User: The target is acetolactate synthase from a Planctomycetota bacterium, possibly just one domain of it, and the binder is an antibody Fv.

Target: MTMMHTITVVLDAQAATIQRLLGVVRRRGFELMRLDVSRTCSDGLFQARLRVRGSRRAETLIRQIANIVEVQQVALIQAASIRAA

Starting design: VH: QVQLVQSGGEVKKPGASVKVSCKASGYTSTHIYLSWVRQAPGQGLEWMGWINPQNGRTNYEQKFQGRVTMTTDTSTGTAYMELRSLTSDDTAVYYCARDYNPDPYIYNPNALGVWGQGTTVTVSS VL: DIQLTQSPDSLAVSLGERATINCKSSQSLFNSNIQKNLLAWYQQKPGQPPKLLIYWASNRASGVPDRFSGSGSGTDFTLTISSLQAEDVAVYYCQQFNFSSSTFGGGTKVDIK

In silico complex, binder last:
């Protein structure tokens, strides 16, 4: 079953960190549908919100994102099924 | 079940260093963070920092930065905390503790669900 | 820098009666990224390591008796022991946790009256 997932990620604000995050998403077989990234001046962190689509287990994706050294927090906050017509 | 077994108590002189070990037994592949917490005699709990054993990332409480080093040896499943330049104020019981990870969809430094038995470090002349 | 203030410092409660412990934070502990209040409660008996009771302000850890409950949000949090048992004599600590740092409250000693 194909699912839409909304994922929040907090990670270090460095040049390559967003690229590493998106690389994990692609390698795990998920399609990026939306990416919002913001940065606050006070903590040197990116606040990222991703919407991704895929049929593989989200638990594995979340664990692999969490293992990125620049990632301080990751959470799946919403999952919804997508039914093909 | 996971158990954390720490090295034995130590007596140190001011200016020395101490290195406390913490070995996990049982299944541990799902835990993300290991924290070190100390407790001086008759006092409350003081968080020192954490290490992510999967990628080696550390985060130390500001008070201990420059004096503490946290490491892991994945081949033996053992974590270490080294505290340098000891003073009598460092006399305490030192605990290692692992995150309580109740939700596979959330990874954040978390509440401490499994604690070692503690290691007493006494700093005296 | 987040400060946690526990009250009272000590508490004496008759067996079977309710014990209530408060923890106030200098800043909100609600984390919107994960939708949780990042506060935990611990029990510590003499000569033992702390034991986790409550995580995310209101969730009981595995194996914790139903008489322990946590409530509150934002800056004000409460640990309640609905019917105090003899084995509940201990010091109780709240803890805030964040990816950048963590802080414990000063502790509340619970005794039987």
């Amino acid at each position: 079953m194909t699912m839409m997932h909304t994922i929040t990620v907090v990670l270090d604000a460095q040049a390559a960190t967003i690229q590493r995050l998106l690389g994990v998403v692609r390698r795990r077989g998920f399609e990026l549908m939306r990416l919002d990234v913001s940065r606050t001046c006070s903590d040197g962190l990116f606040q990222a919100r991703l919407r991704v689509r895929g049929s593989r287990r989200a638990e594995t994706l979340i664990r692999q994102i969490a293992n990125i050294v620049e990632v301080q927090q990751v959470a799946l906050i919403q999952a919804a099924s997508i039914r093909a017509a | 079940q996971v158990q954390l077994v720490q090295s034995g108590g130590e007596v140190k002189k001011p200016g020395a260093s101490v290195k406390v070990s913490c070995k996990a037994s049982g299944y541990t592949s799902t835990h993300i963070y290991l924290s070190w917490v100390r407790q001086a005699p008759g006092q409350g709990l003081e968080w020192m920092g954490w290490i992510n054993p999967q990628n080696g990332r550390t985060n130390y409480e500001q008070k201990f930065q420059g004096r503490v080093t946290m490491t892991t040896d994945t081949s033996t499943g053992t974590a270490y905390m080294e505290l340098r330049s000891l003073t009598s104020d460092d006399t305490a019981v030192y605990y290692c503790a692992r995150d309580y990870n109740p939700d596979p969809y959330i990874y954040n430094p978390n509440a401490l669900g499994v604690w070692g038995q503690g290691t007493t470090v006494t700093v005296s002349s | 820098d987040i400060q946690l203030t526990q009250s009272p410092d000590s508490l004496a409660v008759s067996l079977g009666e309710r014990a209530t412990i408060n923890c106030k934070s200098s800043q909100s502990l609600f984390n919107s990224n994960i939708q949780k209040n990042l506060l935990a409660w611990y029990q510590q008996k003499p000569g033992q390591p702390p034991k986790l009771l409550i995580y995310w302000a209101s969730n009981r850890a595995s194996g914790v008796p139903d008489r322990f409950s946590g409530s509150g949000s934002g800056t004000d949090f409460t640990l309640t022991i609905s019917s105090l048992q003899a084995e509940d004599v201990a010091v109780y600590y709240c803890q805030q946790f964040n990816f950048s740092s963590s802080t414990f409250g000063g502790g509340t000693k619970v005794d039987i009256k």

How does this design sit on the target?

Advisor: All structures and effects on binding here are computed by a prediction model, not measured. Numbering runs sequentially along each chain.

In CDR-H3, heavy Y105 and Y107 form backbone hydrogen bonds with L76 and V74 on a target strand, while their rings rest against the target helix spanning A58 to N67. In CDR-H2, heavy R57 makes a salt bridge with target D12. Light N33, I34 and F99 meet the target's strands around T8, V10, Q73 and A75. This design is our first template, the best design so far against which each trial is compared.

User: What does heavy Y105→F/light N33→Y do to the strength of the complex?

Advisor: Nothing notable is predicted, so the template stays. Heavy F105 keeps the tyrosine's contacts with target A58, E59 and L76, suggesting that the hydroxyl is dispensable. Light Y33 still hydrogen-bonds to target T8 and Q47 and now also leans on both, with no net benefit for the pair.

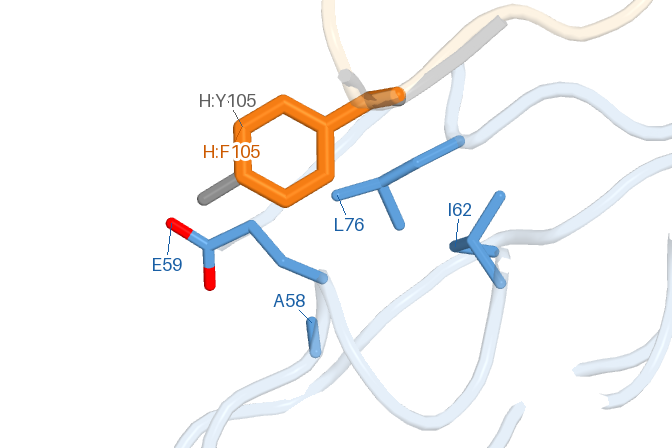
Heavy Y105→F beside target A58, E59, I62 and L76, with the old side chain gray, the new one orange and target residues blue. Dashes in these pictures mark polar contacts in a single prediction; the description keeps to bonds found in a majority of the models.

User: Is heavy Y105→D/light F99→L a help, a hindrance, or neither?

Advisor: A predicted hindrance. Heavy D105 keeps the backbone bond to target L76, but loses target A58 and puts a negative charge near target E59. Light L99 still touches target V10 and Q72, and adds Q73. Charge repulsion is a plausible cause, though the two mutations aren't separated.

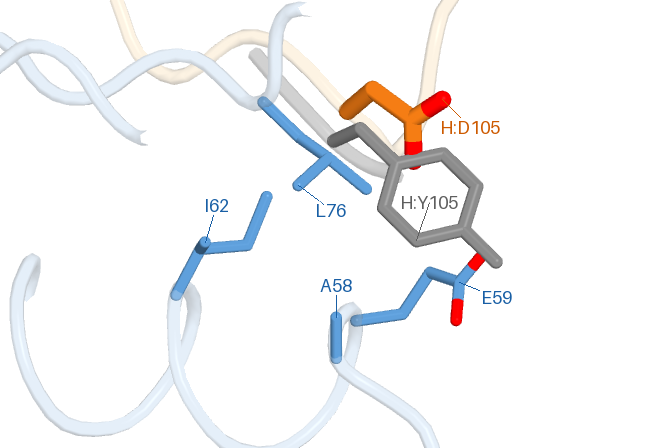
Heavy Y105→D with target A58, E59, I62 and L76.

User: Consider heavy Y107→L. Does it raise, lower, or preserve binding?

Advisor: It lowers predicted binding sharply. The tyrosine lies across target I62, R63, A66 and V74, bridging helix and strand. With leucine, the model cannot place the binder reliably. A shorter, branched side chain probably cannot cover the same surface.

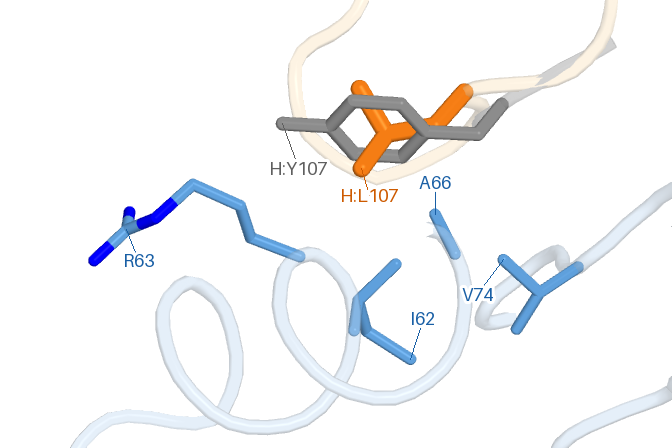
Heavy Y107→L laid onto the earlier pose, with target I62, R63, A66 and V74.

User: Which binds more tightly, heavy Y105→P/light F99→L or the template?

Advisor: The template, by a wide predicted margin, and the variant has no dependable pose. Proline removes both the ring at heavy 105 and the backbone NH available for pairing with target L76. Light L99 was compatible with a defined pose earlier, which makes proline the likelier culprit.

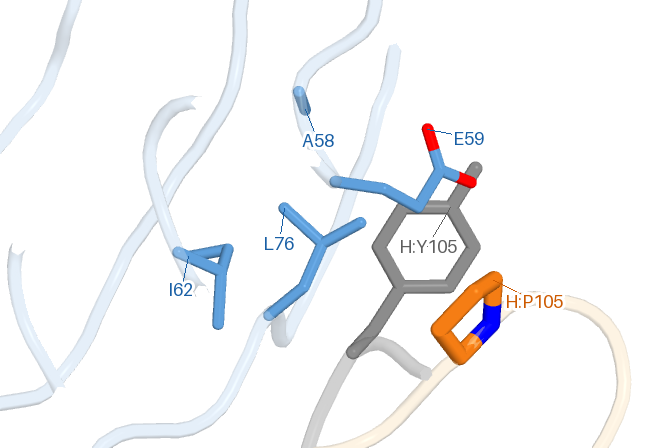
Heavy Y105→P with target A58, E59, I62 and L76.

User: What does heavy Q54→K do to the complex?

Advisor: It strengthens it greatly in the prediction, and this becomes the template. The CDR-H2 glutamine only grazes target N67, and the lysine makes no persistent target contact in this model, so the contacts don't explain the gain.

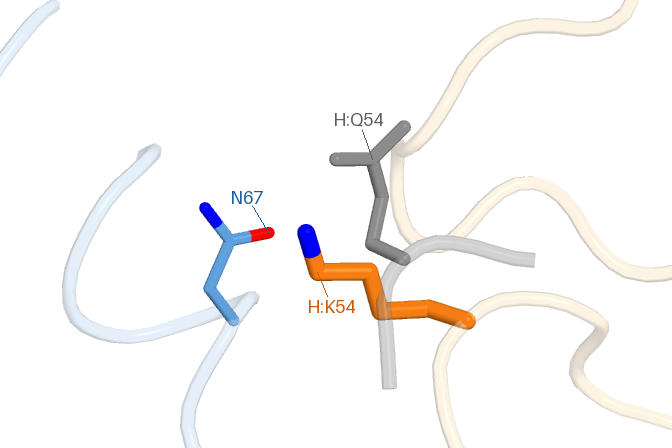
Heavy Q54→K near target N67.

User: What is your verdict on heavy P104→V?

Advisor: It is expected to hinder binding. Both residues rest against target E59, so no lost contact accounts for it. Proline's rigidity may help hold CDR-H3 in shape just before the stretch that pairs with the target strand.

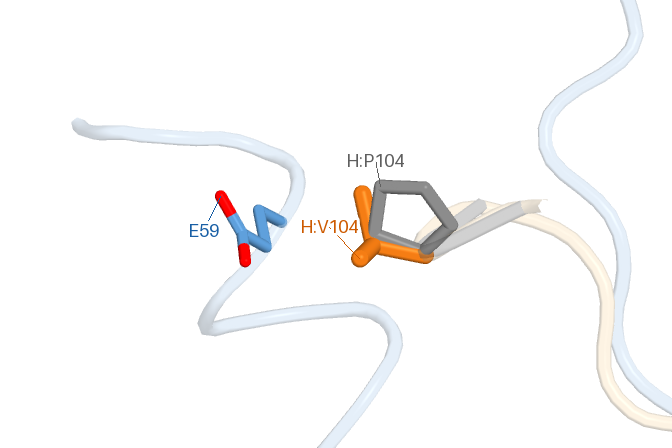
Heavy P104→V beside target E59.

User: Does heavy N55→G/light N31→W raise, lower, or preserve binding?

Advisor: It raises predicted binding, and both mutations enter the template. Heavy N55 touches target V69 and bonds to its backbone, whereas glycine only brushes it. In CDR-L1, light W31 lays a broad ring against target Q73, which the asparagine hardly reached.

Elsewhere, heavy N52 gains a hydrogen bond to target Q72, heavy R57 gains one to the backbone of target D43, and heavy K54 now meets target I68. Glycine may let CDR-H2 settle differently while tryptophan adds surface, but neither can be credited alone.

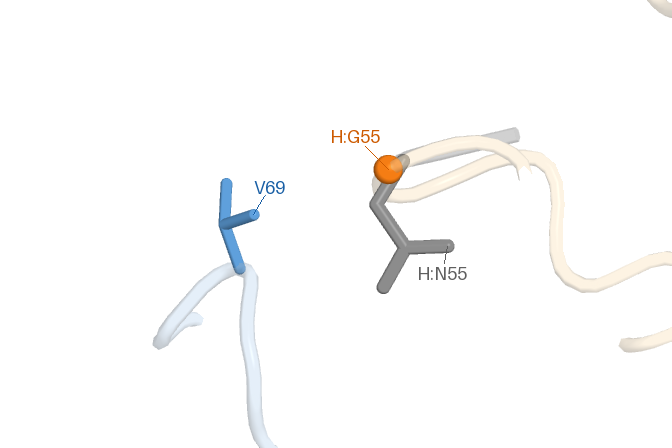
Heavy N55→G near target V69, with the old binder laid onto the new pose.

User: Compare heavy K54→R/light N33→G with the template. Which binds more tightly?

Advisor: The template is predicted to bind far more tightly. In it, heavy K54 now hydrogen-bonds to the backbone of target A66, I68 and V71, at the helix's end and the loop beyond, where carbonyl oxygens would suit an amino group. Arginine bonds to target A66 and N67 instead, leaving that loop. Light G33 keeps the backbone bond to target T8 but loses the bond to target Q73, and light F99 comes off target V10. Either mutation could be responsible.

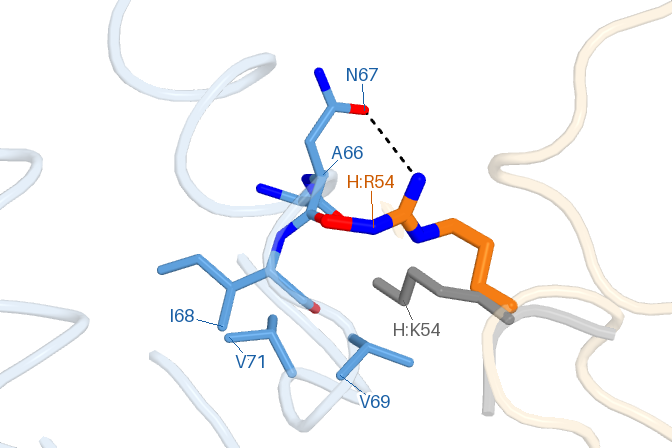
Heavy K54→R with target A66, N67, I68, V69 and V71.

User: On the present template, what does heavy Y107→L do?

Advisor: It weakens the modelled complex severely. Leucine keeps its contact and backbone bond with target V74 but loses target I62, R63 and A66, and heavy P104 parts from target E59. Strand pairing apparently isn't enough without a side chain that reaches across the helix.

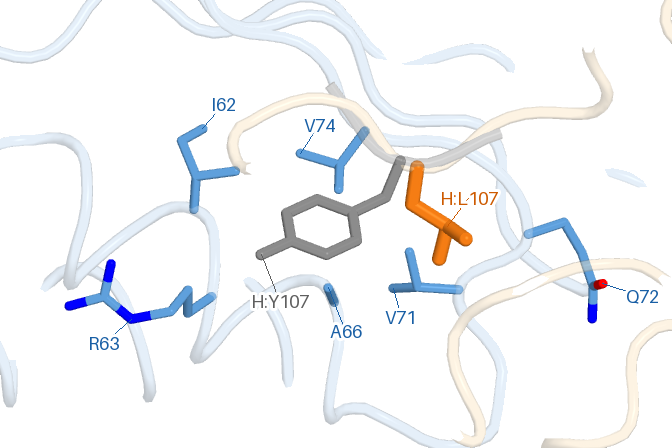
Heavy Y107→L with target I62, R63, A66 and V74.

User: Does heavy Y107→N/light I34→S help, hinder, or do neither?

Advisor: It is a major hindrance in the prediction, which settles on no reliable pose. Small polar residues replace both the ring spanning the target's helix and strand and the isoleucine against target A75. Given the leucine trials, losing the ring could be sufficient, leaving the serine's share unknown.

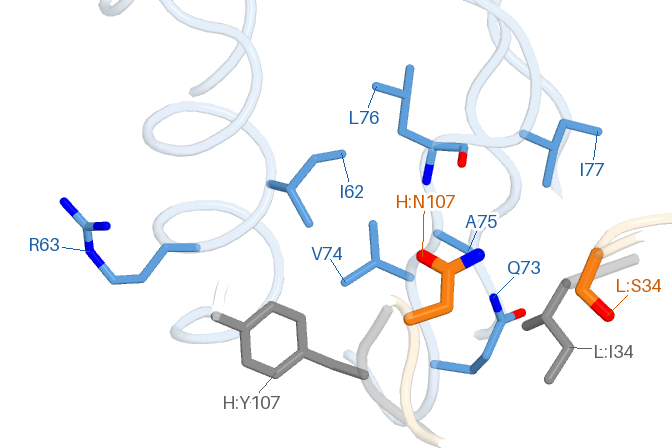
Heavy Y107→N/light I34→S laid onto the earlier pose, with target I62, R63, V74 and A75.

User: Consider heavy I106→S/light S32→I. Is binding raised, lowered, or preserved?

Advisor: Greatly lowered, by the model's estimate. Heavy S106 still touches target A75, though with less nonpolar surface to offer. Light I32 loses even the serine's faint contact with target I77. Light W31 and N33 both let go of target Q73, and heavy K54 loses its bond to target V71. The disturbance is widespread and can't be assigned to one mutation.

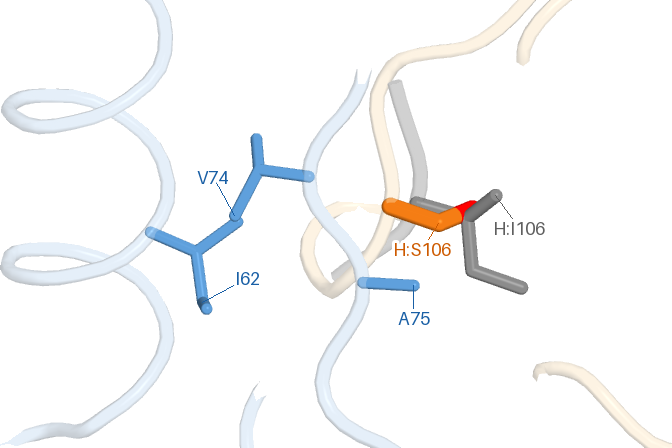
Heavy I106→S with target I62, V74 and A75.

User: Which binds more tightly, the template or heavy K54→L/heavy G55→N?

Advisor: The template, and the computed gap is large. Leucine's side chain cannot make the lysine's hydrogen bonds and merely skims target N67. The restored heavy N55 touches target V69 again, but heavy H31 loses target A66 and N67, and heavy Y33 loses its bond to target Q72. This fits a preference for lysine, although the glycine is lost too.

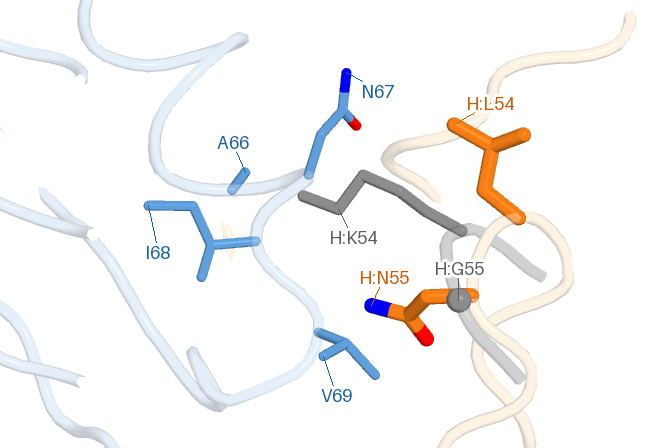
Heavy K54→L/heavy G55→N with target A66, N67, I68 and V69, the old binder laid onto the new pose.

User: How does heavy P109→M/light S32→N affect the strength of the complex?

Advisor: It is predicted to weaken it greatly. Neither position has much target contact before or after, yet light W31 leaves target Q73, and light N33 loses its bonds to target T8 and Q73. New hydrogen bonds from heavy N108 to target Q72 and Q73 don't compensate. The replaced residues may support loop shape, so that their neighbors bear the cost.

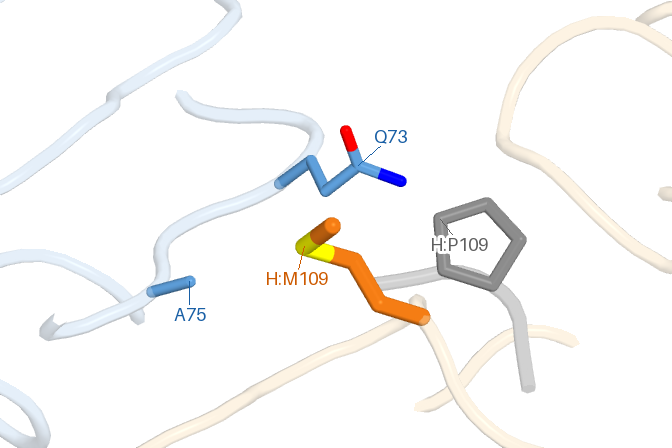
Heavy P109→M near target Q73 and A75, with the old binder laid onto the new pose.

User: Is heavy Y105→H/heavy Y107→M a help, a hindrance, or neither?

Advisor: A hindrance, according to the prediction. Both backbone bonds to the target strand survive, but heavy H105 loses target A58. Heavy M107 keeps target A66 and V74 and adds Q72, while giving up I62 and R63. Thinner coverage of the helix probably explains the drop.

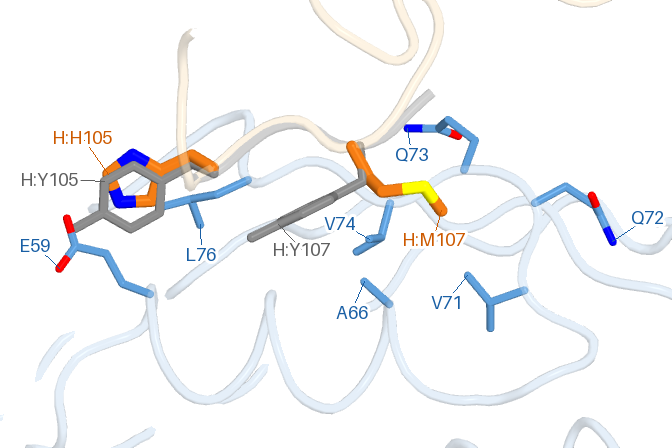
Heavy Y105→H/heavy Y107→M with target E59, A66, Q72, V74 and L76.

User: Does light W31→N/light I34→Y raise, lower, or preserve binding?

Advisor: Predicted binding falls steeply. Light N31 gives up the ring's contact with target Q73 and just grazes target Q47. Light Y34 leaves target A75 for T8 and V10, and bonds to target Q73. Across the interface, heavy K54 loses its bonds to target I68 and V71, and heavy R57 leaves target L45. The pair seems to shift the binder, at a cost that the new contacts don't repay.

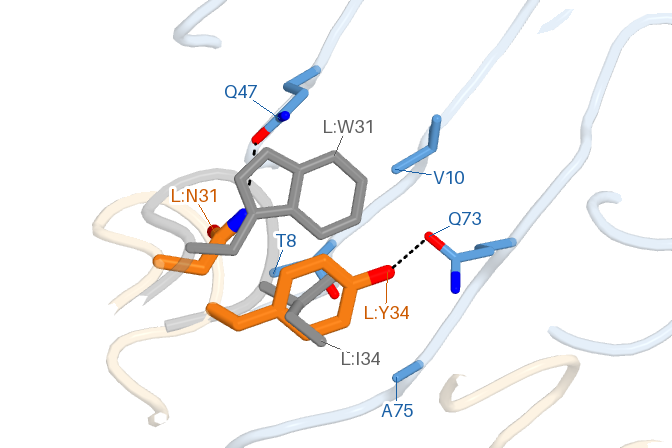
Light W31→N/light I34→Y with target T8, V10, Q47, Q73 and A75, the old binder laid onto the new pose.

User: Between heavy R57→L and the template, which binds more tightly?

Advisor: The template is expected to. Leucine keeps only the contact with target Q72, losing the salt bridge to target D12, the bond to the backbone of target D43 and the contact with target L45. This acidic patch appears to favor a long, positively charged side chain.

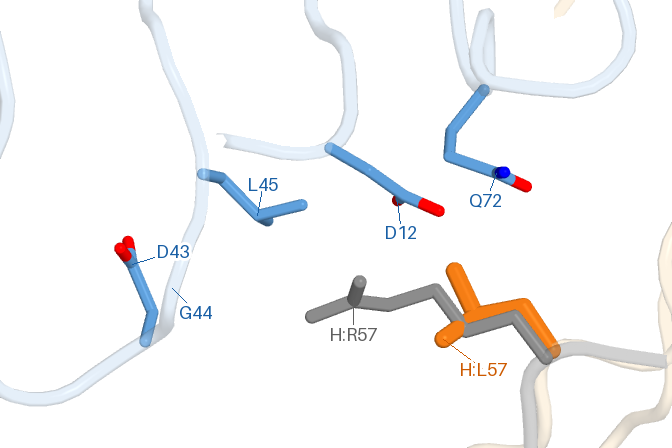
Heavy R57→L with target D12, D43, L45 and Q72.

User: What does heavy Y105→F/light A57→G do to the complex?

Advisor: It strengthens the predicted complex and becomes the template. Heavy F105 keeps the tyrosine's contacts with target A58, E59 and L76, while light 57, in CDR-L2, has no lasting target contact as either residue. Heavy N108 gains a bond to the backbone of target Q72 and light W31 reaches target V10, while heavy H31 loses target N67. The effect looks indirect, and neither mutation is tested alone.

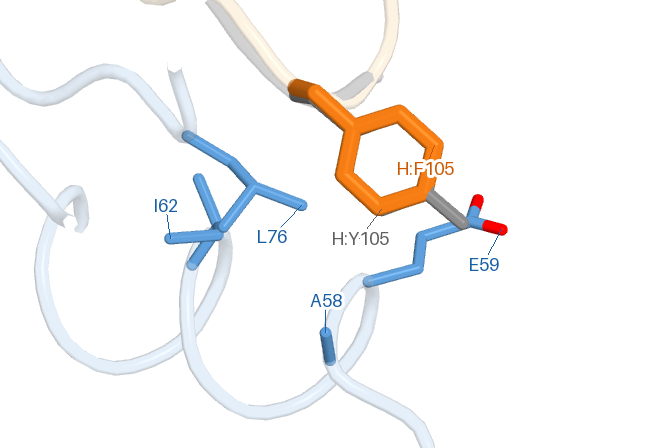
Heavy Y105→F with target A58, E59, I62 and L76.

User: Which design is best overall, and what does this target want from a binder?

Advisor: The best carries heavy Q54→K/N55→G/Y105→F and light N31→W/A57→G. It is predicted to bind far better than the start, with a confidently modelled interface.

Final design: VH: QVQLVQSGGEVKKPGASVKVSCKASGYTSTHIYLSWVRQAPGQGLEWMGWINPKGGRTNYEQKFQGRVTMTTDTSTGTAYMELRSLTSDDTAVYYCARDYNPDPFIYNPNALGVWGQGTTVTVSS VL: DIQLTQSPDSLAVSLGERATINCKSSQSLFWSNIQKNLLAWYQQKPGQPPKLLIYWGSNRASGVPDRFSGSGSGTDFTLTISSLQAEDVAVYYCQQFNFSSSTFGGGTKVDIK

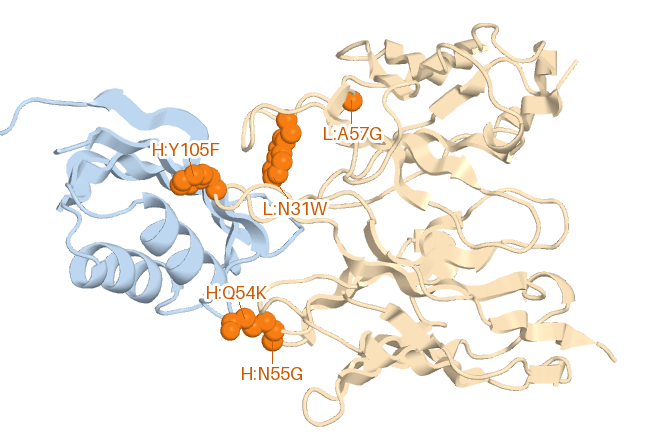
The whole final complex, with the target pale blue, the binder pale orange and side chains that differ from the start as orange spheres.

The predictions favor a CDR-H3 that pairs its backbone with target V74 and L76 while covering the neighboring helix with aromatic rings: tyrosine at heavy 107, and phenylalanine or tyrosine at heavy 105. Proline suits heavy 104. In CDR-H2, they favor arginine at heavy 57 for target D12, and lysine at heavy 54, which in the best design lies along target N67, I68 and V69.

Evidence from paired mutations is less certain, but supports glycine at heavy 55, tryptophan at light 31 over target V10 and Q73, isoleucines at heavy 106 and light 34 against target A75, and asparagine at light 33 for target T8 and Q73.

The predictions argue against smaller, nonaromatic residues at heavy 107, aspartate or proline at heavy 105, and leucine in place of either CDR-H2 charge. They also suggest caution at heavy P109 and light S32, which hardly meet the target but may hold the contacting loops in place.